# Antibody variants against a Cytophagales plasmid stabilization protein

This site on a plasmid stabilization system protein from Cytophagales poses a problem of mixed chemistry. Its loops and strands place greasy side chains beside amides and charges of both signs, so a binder must cover nonpolar surface while compensating any polar group it takes out of water.

The target sequence: MNLIWEPDAKEDVRLIYAQLYDHSPALADDWSDELEKKVTTLLNFPEMGRLVPELQIRFIREVFVRRFRLVYQYQDNVVRVLAIRPMGRPLGKI

The starting antibody Fv, heavy and light variable domains: VH: QVQLVQSGAEVKKPGASVKVSCKASGYTFTDRIMHWVRQAPGQGLEWIGYINAGNGETYYNQKFKNRVTMTRDTSTSTAYMELSRLRSEDTAVYYCARNMGPVYSRPSGFDIWGQGTTLTVSS VL: DIQMTQSPSSLSASVGDRVTITCKASQSVVLFGKNYLNWYQQKPGKAPKLLIYAASKLQSGVPSRFSGSGSGTDFTLTISPVQAEDFATYYCQQSLKLPHTFGAGTKLELK

Computed backbone of the complex, before any changes:
């Protein structure tokens, strides 16, 4: 099982971490830890996510890390993280 | 040889249900998505939904969501589609079709089709 | 839902002709550089047969006189040269978004 982070998804992580850190360094670190654990679980169970309701594409799913949506593609034994987006807002461009 | 063999023709009255079977052979049944597609007489093709033969996950075209159920039996390598509350508009040939490649492979066409099951719904 | 519009609805050709059939999607069917557009052939009384997947890739066992092209929303199936056994109806299908959708078909009549 291969893991690929799209450049935009890497940037999402950096921006979210910085935003959380400005509020609380402990909150940012806790979120980062949960993200890492979720991704590890995802690599073992790539079908665990639900379809993204806005997209309706069978191989694009999401899991949740706190109040964030981790949007990923699973194809050809590859998990590709596409974006991380806040819950409760429009998904935007993937 | 890779093969999908469907159950025989059905004649039903409005309001009844039908359950169509699709027996797979020649490949690992649980590695693939099975689609169901129908074709009314003289008409084009309409996608009904899919089932992941491995984990049983389904997704239905909203048009059929409250009337269709897809299941599978991994011990017999057989997929099933049940359509309830039949109407005359449900008269069609029903196909099972295998998703190309393993679950979540890049190619997503339907590479192997069953021979079709004719359903006639008449009052 | 993504609507798939095929044209023409029917056409006639002689053996040896070059035939093109077009398919337009109401939304892009491309994701990360891959086209989720397939072509099927259906003869009367038979199940559809996959000809082309990923817009341009030939399915195993399909003669090289069939070819597909296009990207995004506009796609073309080309048959050159047409043979007597190519009399059939041809369907395009998008396999990106659920529900998967088919064009209405193009009937090729051998003149």

Numbering runs sequentially along each chain and follows no antibody convention. All structures and binding effects here are computed rather than measured, and may be mistaken.

In the starting model, the heavy chain's loops reach target Glu47, Arg58, Arg61 and Asp76, while the light chain covers target Ile57, Phe59 and Leu82. Each mutant is made from, and compared with, the best design so far, called the incumbent.

Mutant 1. If heavy Asn99Glu is made, the antibody is predicted to bind better. In CDR-H3, the asparagine only grazes target Arg58, whereas glutamate forms a salt bridge with it, the likely source of the gain. Heavy Pro107 also takes over contact with target Arg58 and Phe59 from heavy Tyr104, which loses its hydrogen bond to target Arg61. The edit is carried forward.

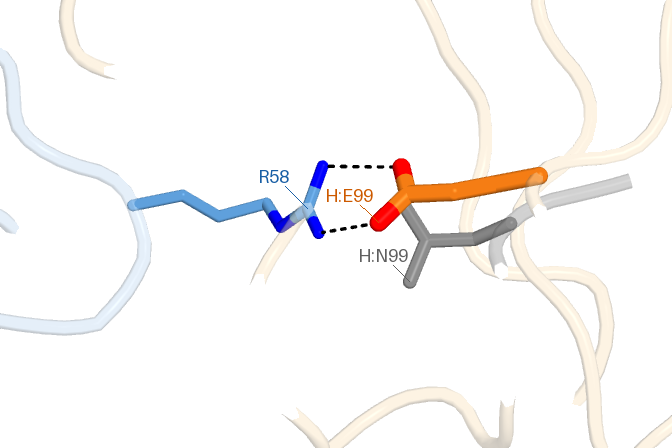
Heavy Asn99Glu beside target Arg58, with the old side chain gray, the new one orange and target residues blue. These views use one predicted model apiece and draw its polar contacts as dashes; the discussion ignores those that don't recur across predictions.

Mutant 2. Applied to the incumbent, heavy Tyr104Leu is predicted to be detrimental to binding. This CDR-H3 tyrosine lies against target Glu47 and Tyr74, and its backbone hydrogen-bonds to that of target Asp76. Leucine keeps the packing but loses the bond, suggesting that side-chain shape helps position the loop. Tyrosine stays.

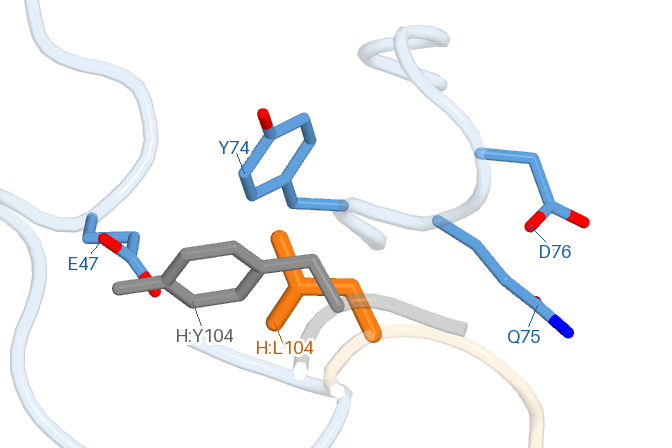
Heavy Tyr104Leu with target Glu47, Tyr74, Gln75 and Asp76.

Mutant 3. Heavy Ser105Lys enters as a predicted regression from the incumbent. Serine, in CDR-H3, skims target Gln75 and Asp76; lysine makes a salt bridge to that aspartate. However, heavy Tyr104 loses its packing against target Glu47, so accommodating the new charge pair may cost more than it returns. The edit is dropped.

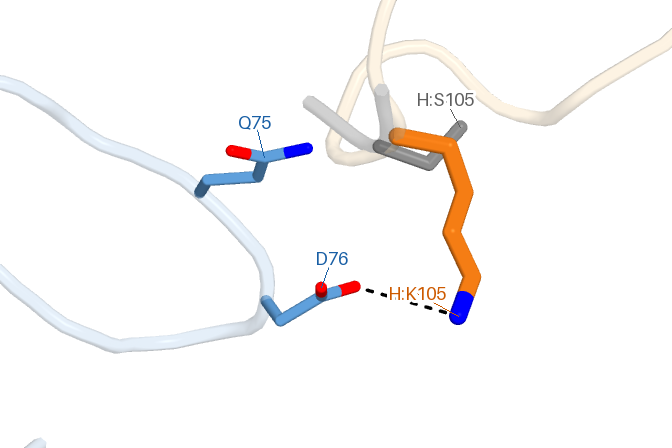
Heavy Ser105Lys with target Gln75 and Asp76.

Mutant 4. Given light Tyr36Met, the mutant is expected to fall far short of the incumbent. The CDR-L1 tyrosine rests against target Phe59, which methionine hardly reaches, and light Leu96 loses its hold there too. A flexible chain seems a poor substitute for a broad ring in this hydrophobic cluster, and tyrosine is retained.

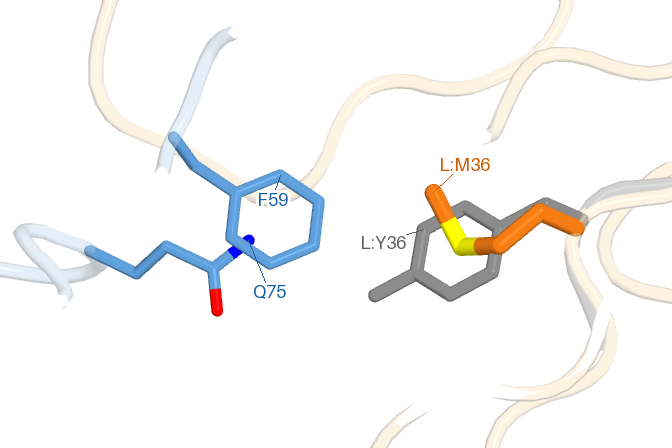
Light Tyr36Met with target Phe59 and Gln75.

Mutant 5. If light Leu98Tyr is made, predicted binding is far worse. The CDR-L3 leucine nestles against target Gln56, with a hydrogen bond joining their backbones. The mutant cannot be placed reliably on the target, so its contacts are unknown; crowding by the larger ring is only a guess. Leucine stays.

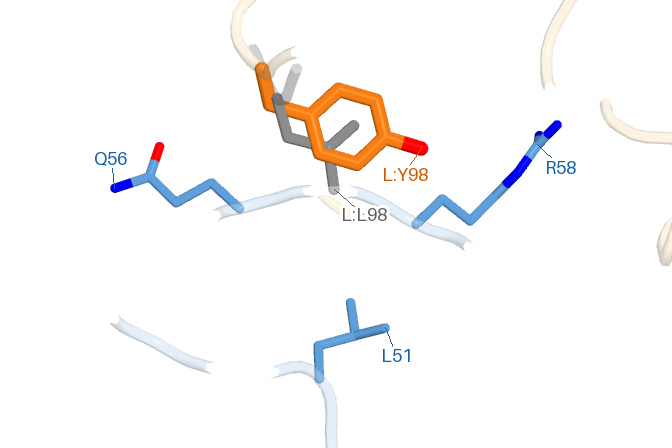
Light Leu98Tyr with target Leu51, Gln56 and Arg58.

Mutant 6. Applied to the incumbent, heavy Ile33Tyr is predicted to benefit binding. In CDR-H1, isoleucine makes only glancing contact with target Arg58. Tyrosine settles against it, and light Leu98 now does so too. Aromatic rings suit arginine's flat, charged head, which plausibly explains the gain. This mutant becomes the incumbent.

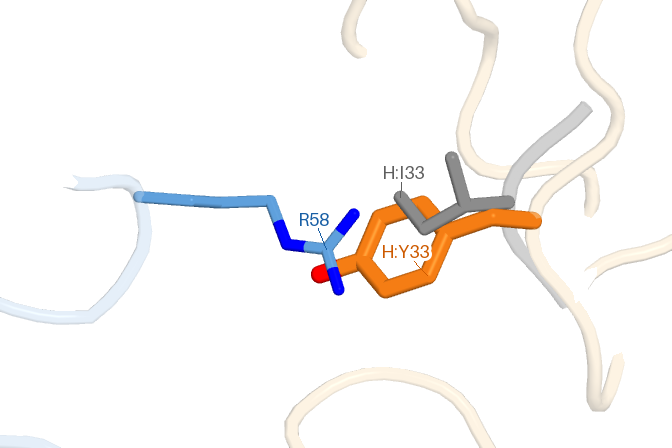
Heavy Ile33Tyr with target Arg58.

Mutant 7. Heavy Tyr59His/Arg106Thr with light His100Trp registers as a predicted improvement. Heavy Thr106, in CDR-H3, hydrogen-bonds to target Gln75 and Asp76, which arginine only brushed. Light Trp100, in CDR-L3, leans on target Arg58, where histidine had no lasting contact. Heavy His59, in CDR-H2, largely gives up tyrosine's packing with target Leu51 and loses its hydrogen bond to target Gln56. Nearby, light Lys34 gains a salt bridge to target Asp76, and light Tyr36 a hydrogen bond to target Gln75. All three edits are carried forward, though none can be credited alone.

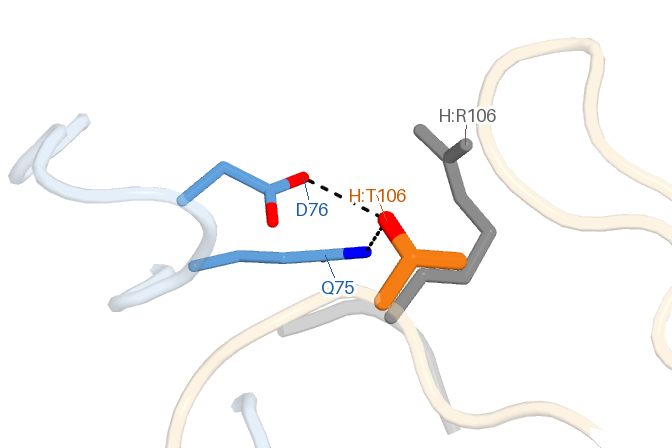
Heavy Arg106Thr with target Gln75 and Asp76.

Mutant 8. Given heavy Tyr104Ser, binding is expected to fall short of the incumbent's. Serine preserves the backbone bond to target Asp76 but abandons target Glu47 and Tyr74, and heavy Thr106 loses its bonds to the aspartate. Read alongside leucine, this suggests that the position needs packing and backbone placement together. The edit is discarded.

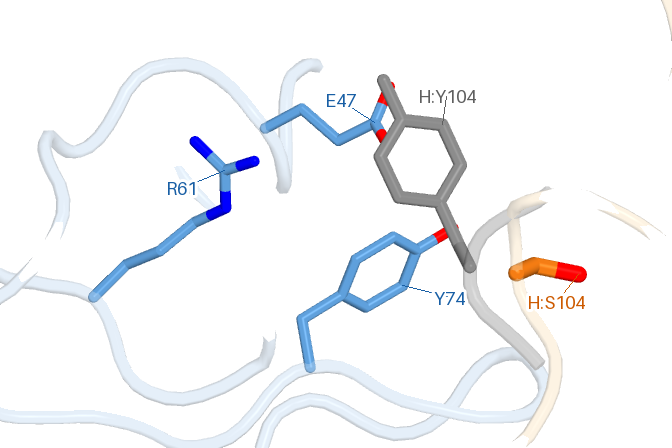
Heavy Tyr104Ser with target Glu47, Arg61 and Tyr74.

Mutant 9. If heavy Tyr104Trp and light Phe32Met/Leu98Glu are made, the antibody is predicted to bind far worse. Tryptophan loses the tyrosine's packing and backbone bond, merely skimming target Gln75 and Asp76. Light Met32, in CDR-L1, keeps target Leu82 but trades target Gln73 for Arg80. Light Glu98 retains the backbone bond to target Gln56 without leucine's packing against target Gln56 and Arg58. Lost packing is a plausible cause, but the blame cannot be apportioned. None is kept.

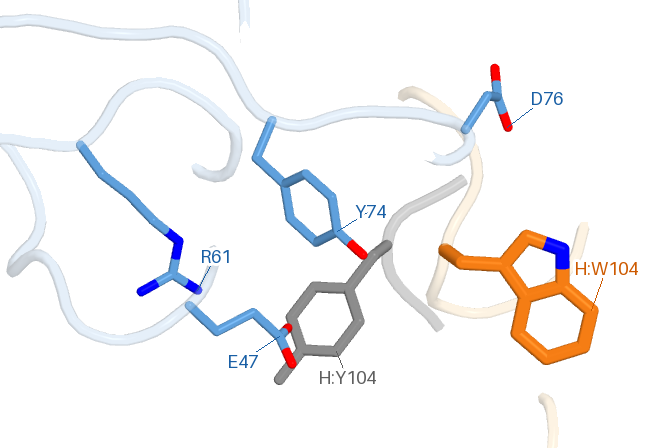
Heavy Tyr104Trp with target Glu47, Arg61, Tyr74 and Asp76.

Mutant 10. Applied to the incumbent, heavy Ser105Glu is predicted to be neutral. Where serine made only faint contacts, glutamate presses against target Asp76, bringing like charges close. Added contact may offset the repulsion, or water may screen it. Serine stays.

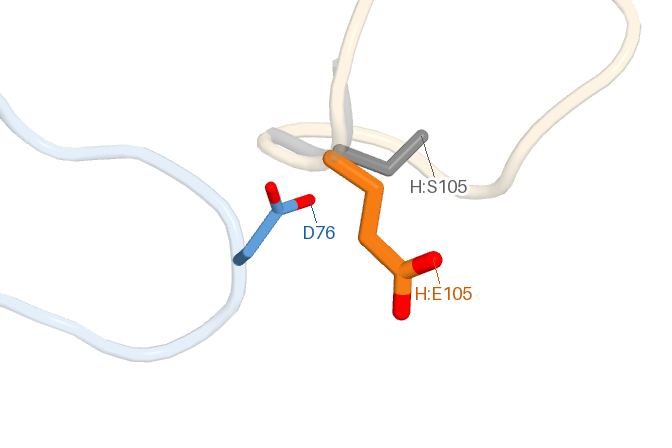
Heavy Ser105Glu with target Asp76.

Mutant 11. Heavy Ser105Tyr enters with no predicted change from the incumbent. The ring lies against target Asp76, which serine scarcely met. An aromatic face generally offers a carboxylate little, perhaps explaining why the extra contact goes unrewarded. The edit is not adopted.

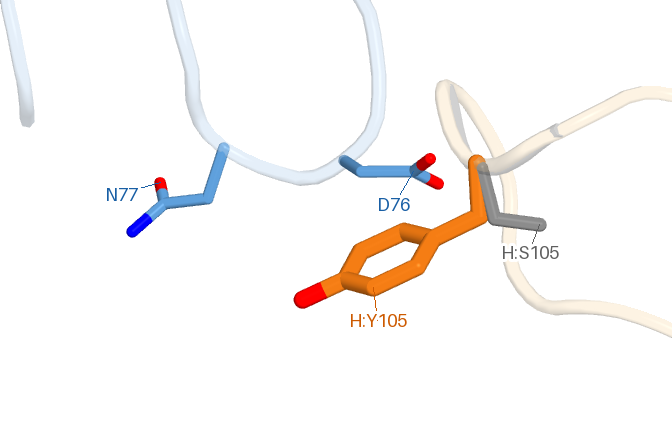
Heavy Ser105Tyr with target Asp76 and Asn77.

Mutant 12. Given heavy Ser105Ala, the mutant is expected to roughly equal the incumbent. Alanine, like serine, sits at the fringe of target Gln75 and Asp76, while heavy Pro107 regains contact with target Arg58. The serine hydroxyl appears dispensable, but the incumbent stands.

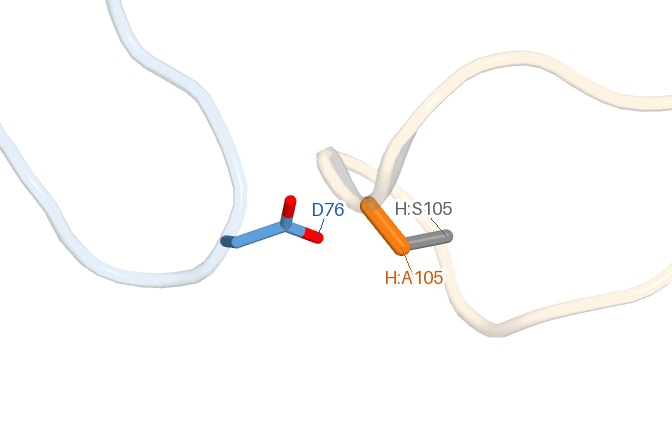
Heavy Ser105Ala with target Asp76.

Mutant 13. If heavy Thr106Ser is made, the antibody is predicted to bind about equally well. Threonine's hydrogen bonds to target Gln75 and Asp76 disappear, as do the light Lys34 salt bridge and the light Tyr36 hydrogen bond. This polar network apparently adds little, perhaps because water is a comparable partner. Threonine remains.

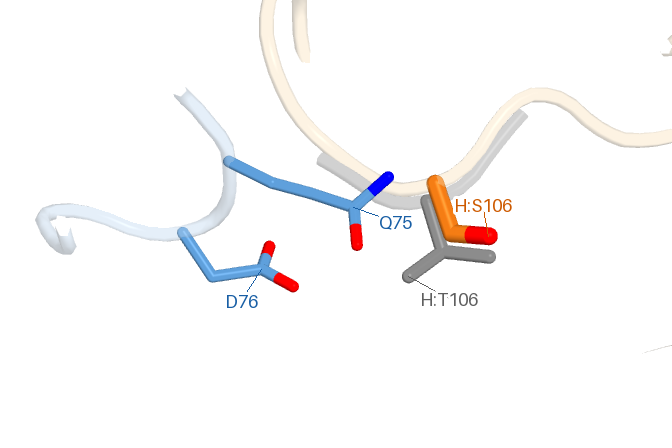
Heavy Thr106Ser with target Gln75 and Asp76.

Mutant 14. Applied together, heavy Glu99Asp/Thr106Arg and light Leu98Ala are predicted to be severely detrimental. No trustworthy bound arrangement emerges, so the new contacts cannot be read. Shorter side chains might compromise heavy Glu99's salt bridge to target Arg58 and light Leu98's fit against target Gln56 and Arg58, while arginine might forfeit threonine's hydrogen bonds. The effects cannot be separated, and all three edits are dropped.

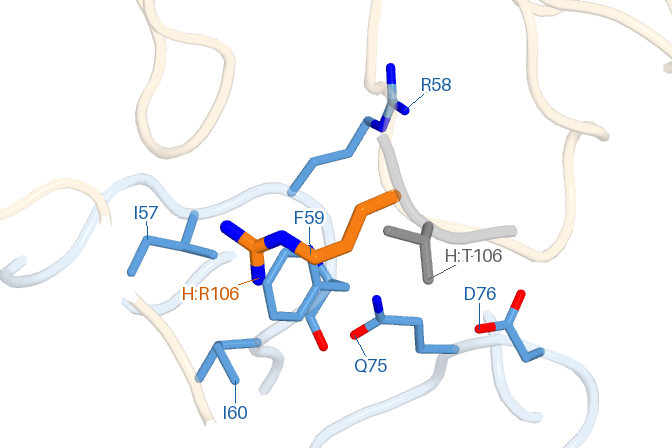
Heavy Thr106Arg, with the mutant laid onto the earlier design's pose, near target Ile57, Arg58, Phe59, Ile60, Gln75 and Asp76.

Mutant 15. Heavy Tyr50Asp/Tyr104Asp/Ser105Asp registers as a large predicted regression. Heavy Asp50, in CDR-H2, replaces ring contact with a salt bridge to target Arg58. Heavy Asp104 leaves target Glu47 and Tyr74 to engage target Gln75 and Asp76, and heavy Asp105 stays marginal. Heavy Glu57 also ends up near the like-charged target Glu47. Lost aromatic packing and excess negative charge may both contribute. The incumbent stands.

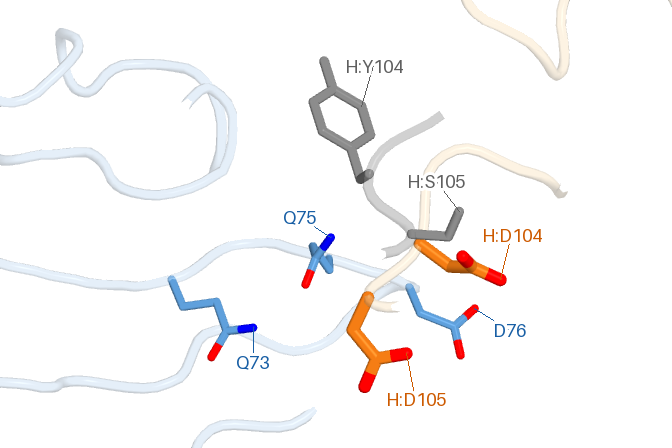
Heavy Tyr104Asp/Ser105Asp, with the old binder laid onto the new pose, near target Gln73, Gln75 and Asp76.

Mutant 16. Given heavy Tyr50Gly, binding is expected to about match the incumbent's. The ring's contact with target Arg58 vanishes, as does that of light Leu98. Heavy His59 now meets target Leu51 and Arg58, possibly compensating. The edit is not carried forward.

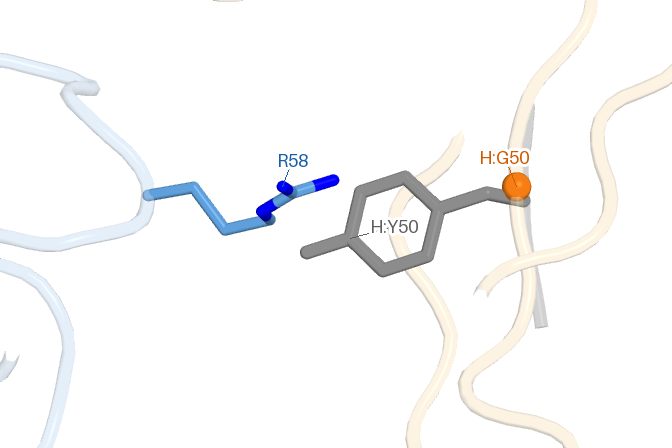
Heavy Tyr50Gly with target Arg58.

Mutant 17. If heavy Tyr104Phe and light Lys34Asn/Trp100Leu are made, predicted binding is worse. Phenylalanine reproduces the tyrosine's contacts. Light Asn34, in CDR-L1, loses lysine's salt bridge to target Asp76, and light Leu100 hardly reaches target Arg58, from which heavy Tyr33 also disengages. Since mutant 13 tolerates losing that salt bridge, thinner aromatic cover on the arginine is the likelier cause, although no edit is isolated. None is kept.

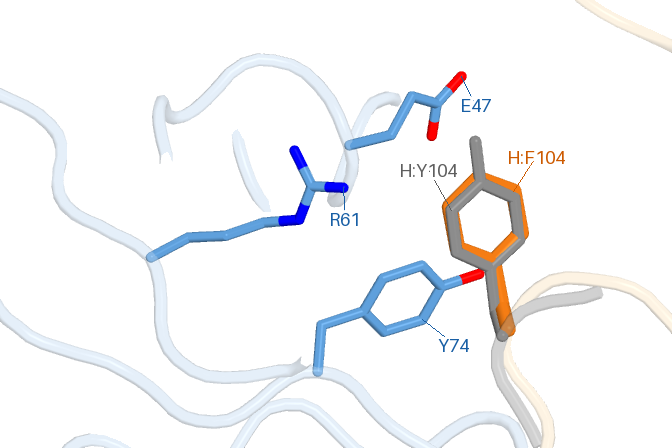
Heavy Tyr104Phe with target Glu47, Arg61 and Tyr74.

Mutant 18. Applied to the incumbent, heavy Glu57Asp is predicted to be neutral. The CDR-H2 glutamate forms a salt bridge with target Arg61, while the shorter aspartate finds no stable partner. That pairing seems to contribute little, and the incumbent is unchanged.

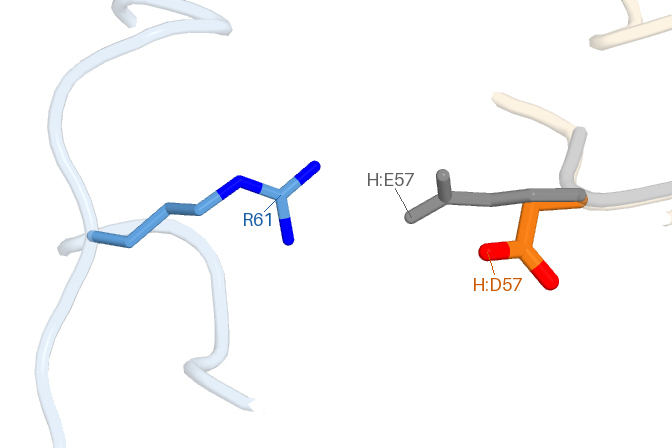
Heavy Glu57Asp with target Arg61.

The best design overall is mutant 7, carrying heavy Ile33Tyr/Tyr59His/Asn99Glu/Arg106Thr and light His100Trp. It is predicted to bind far better than the start, and its interface is modelled with confidence.

Its sequence: VH: QVQLVQSGAEVKKPGASVKVSCKASGYTFTDRYMHWVRQAPGQGLEWIGYINAGNGETHYNQKFKNRVTMTRDTSTSTAYMELSRLRSEDTAVYYCAREMGPVYSTPSGFDIWGQGTTLTVSS VL: DIQMTQSPSSLSASVGDRVTITCKASQSVVLFGKNYLNWYQQKPGKAPKLLIYAASKLQSGVPSRFSGSGSGTDFTLTISPVQAEDFATYYCQQSLKLPWTFGAGTKLELK

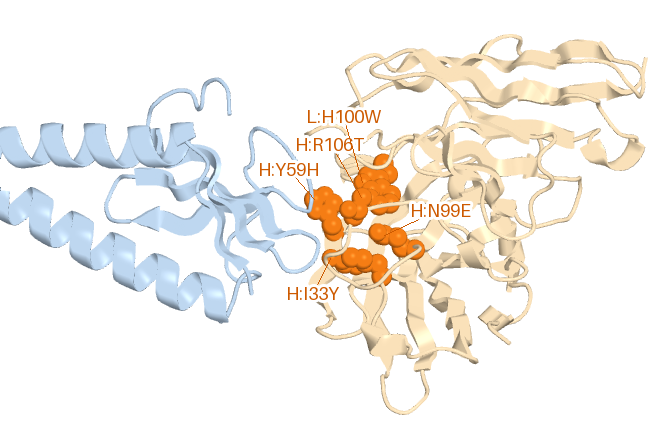
The whole final complex, with the target pale blue, the binder pale orange and side chains that differ from the start as orange spheres.

The predictions favor a binder that meets target Arg58 with both charge and aromatic surface: glutamate at heavy 99, tyrosine at heavy 33 and, less certainly, tryptophan at light 100. They also favor tyrosine at light 36 against target Phe59, leucine at light 98 against target Gln56, and tyrosine at heavy 104 to cover target Glu47 and Tyr74 while its backbone pairs with target Asp76. Phenylalanine makes the same contacts there but is never tested alone.

There is more latitude at heavy 50, 57, 105 and 106, where several single edits leave predicted binding about level. The changes to avoid are removing the rings at light 36 or heavy 104, replacing light Leu98, and placing lysine at heavy 105, at least beside heavy Arg106. Adding several aspartates at once also fares badly. On this target, a new salt bridge appears worthwhile only if the surrounding packing is preserved or replaced.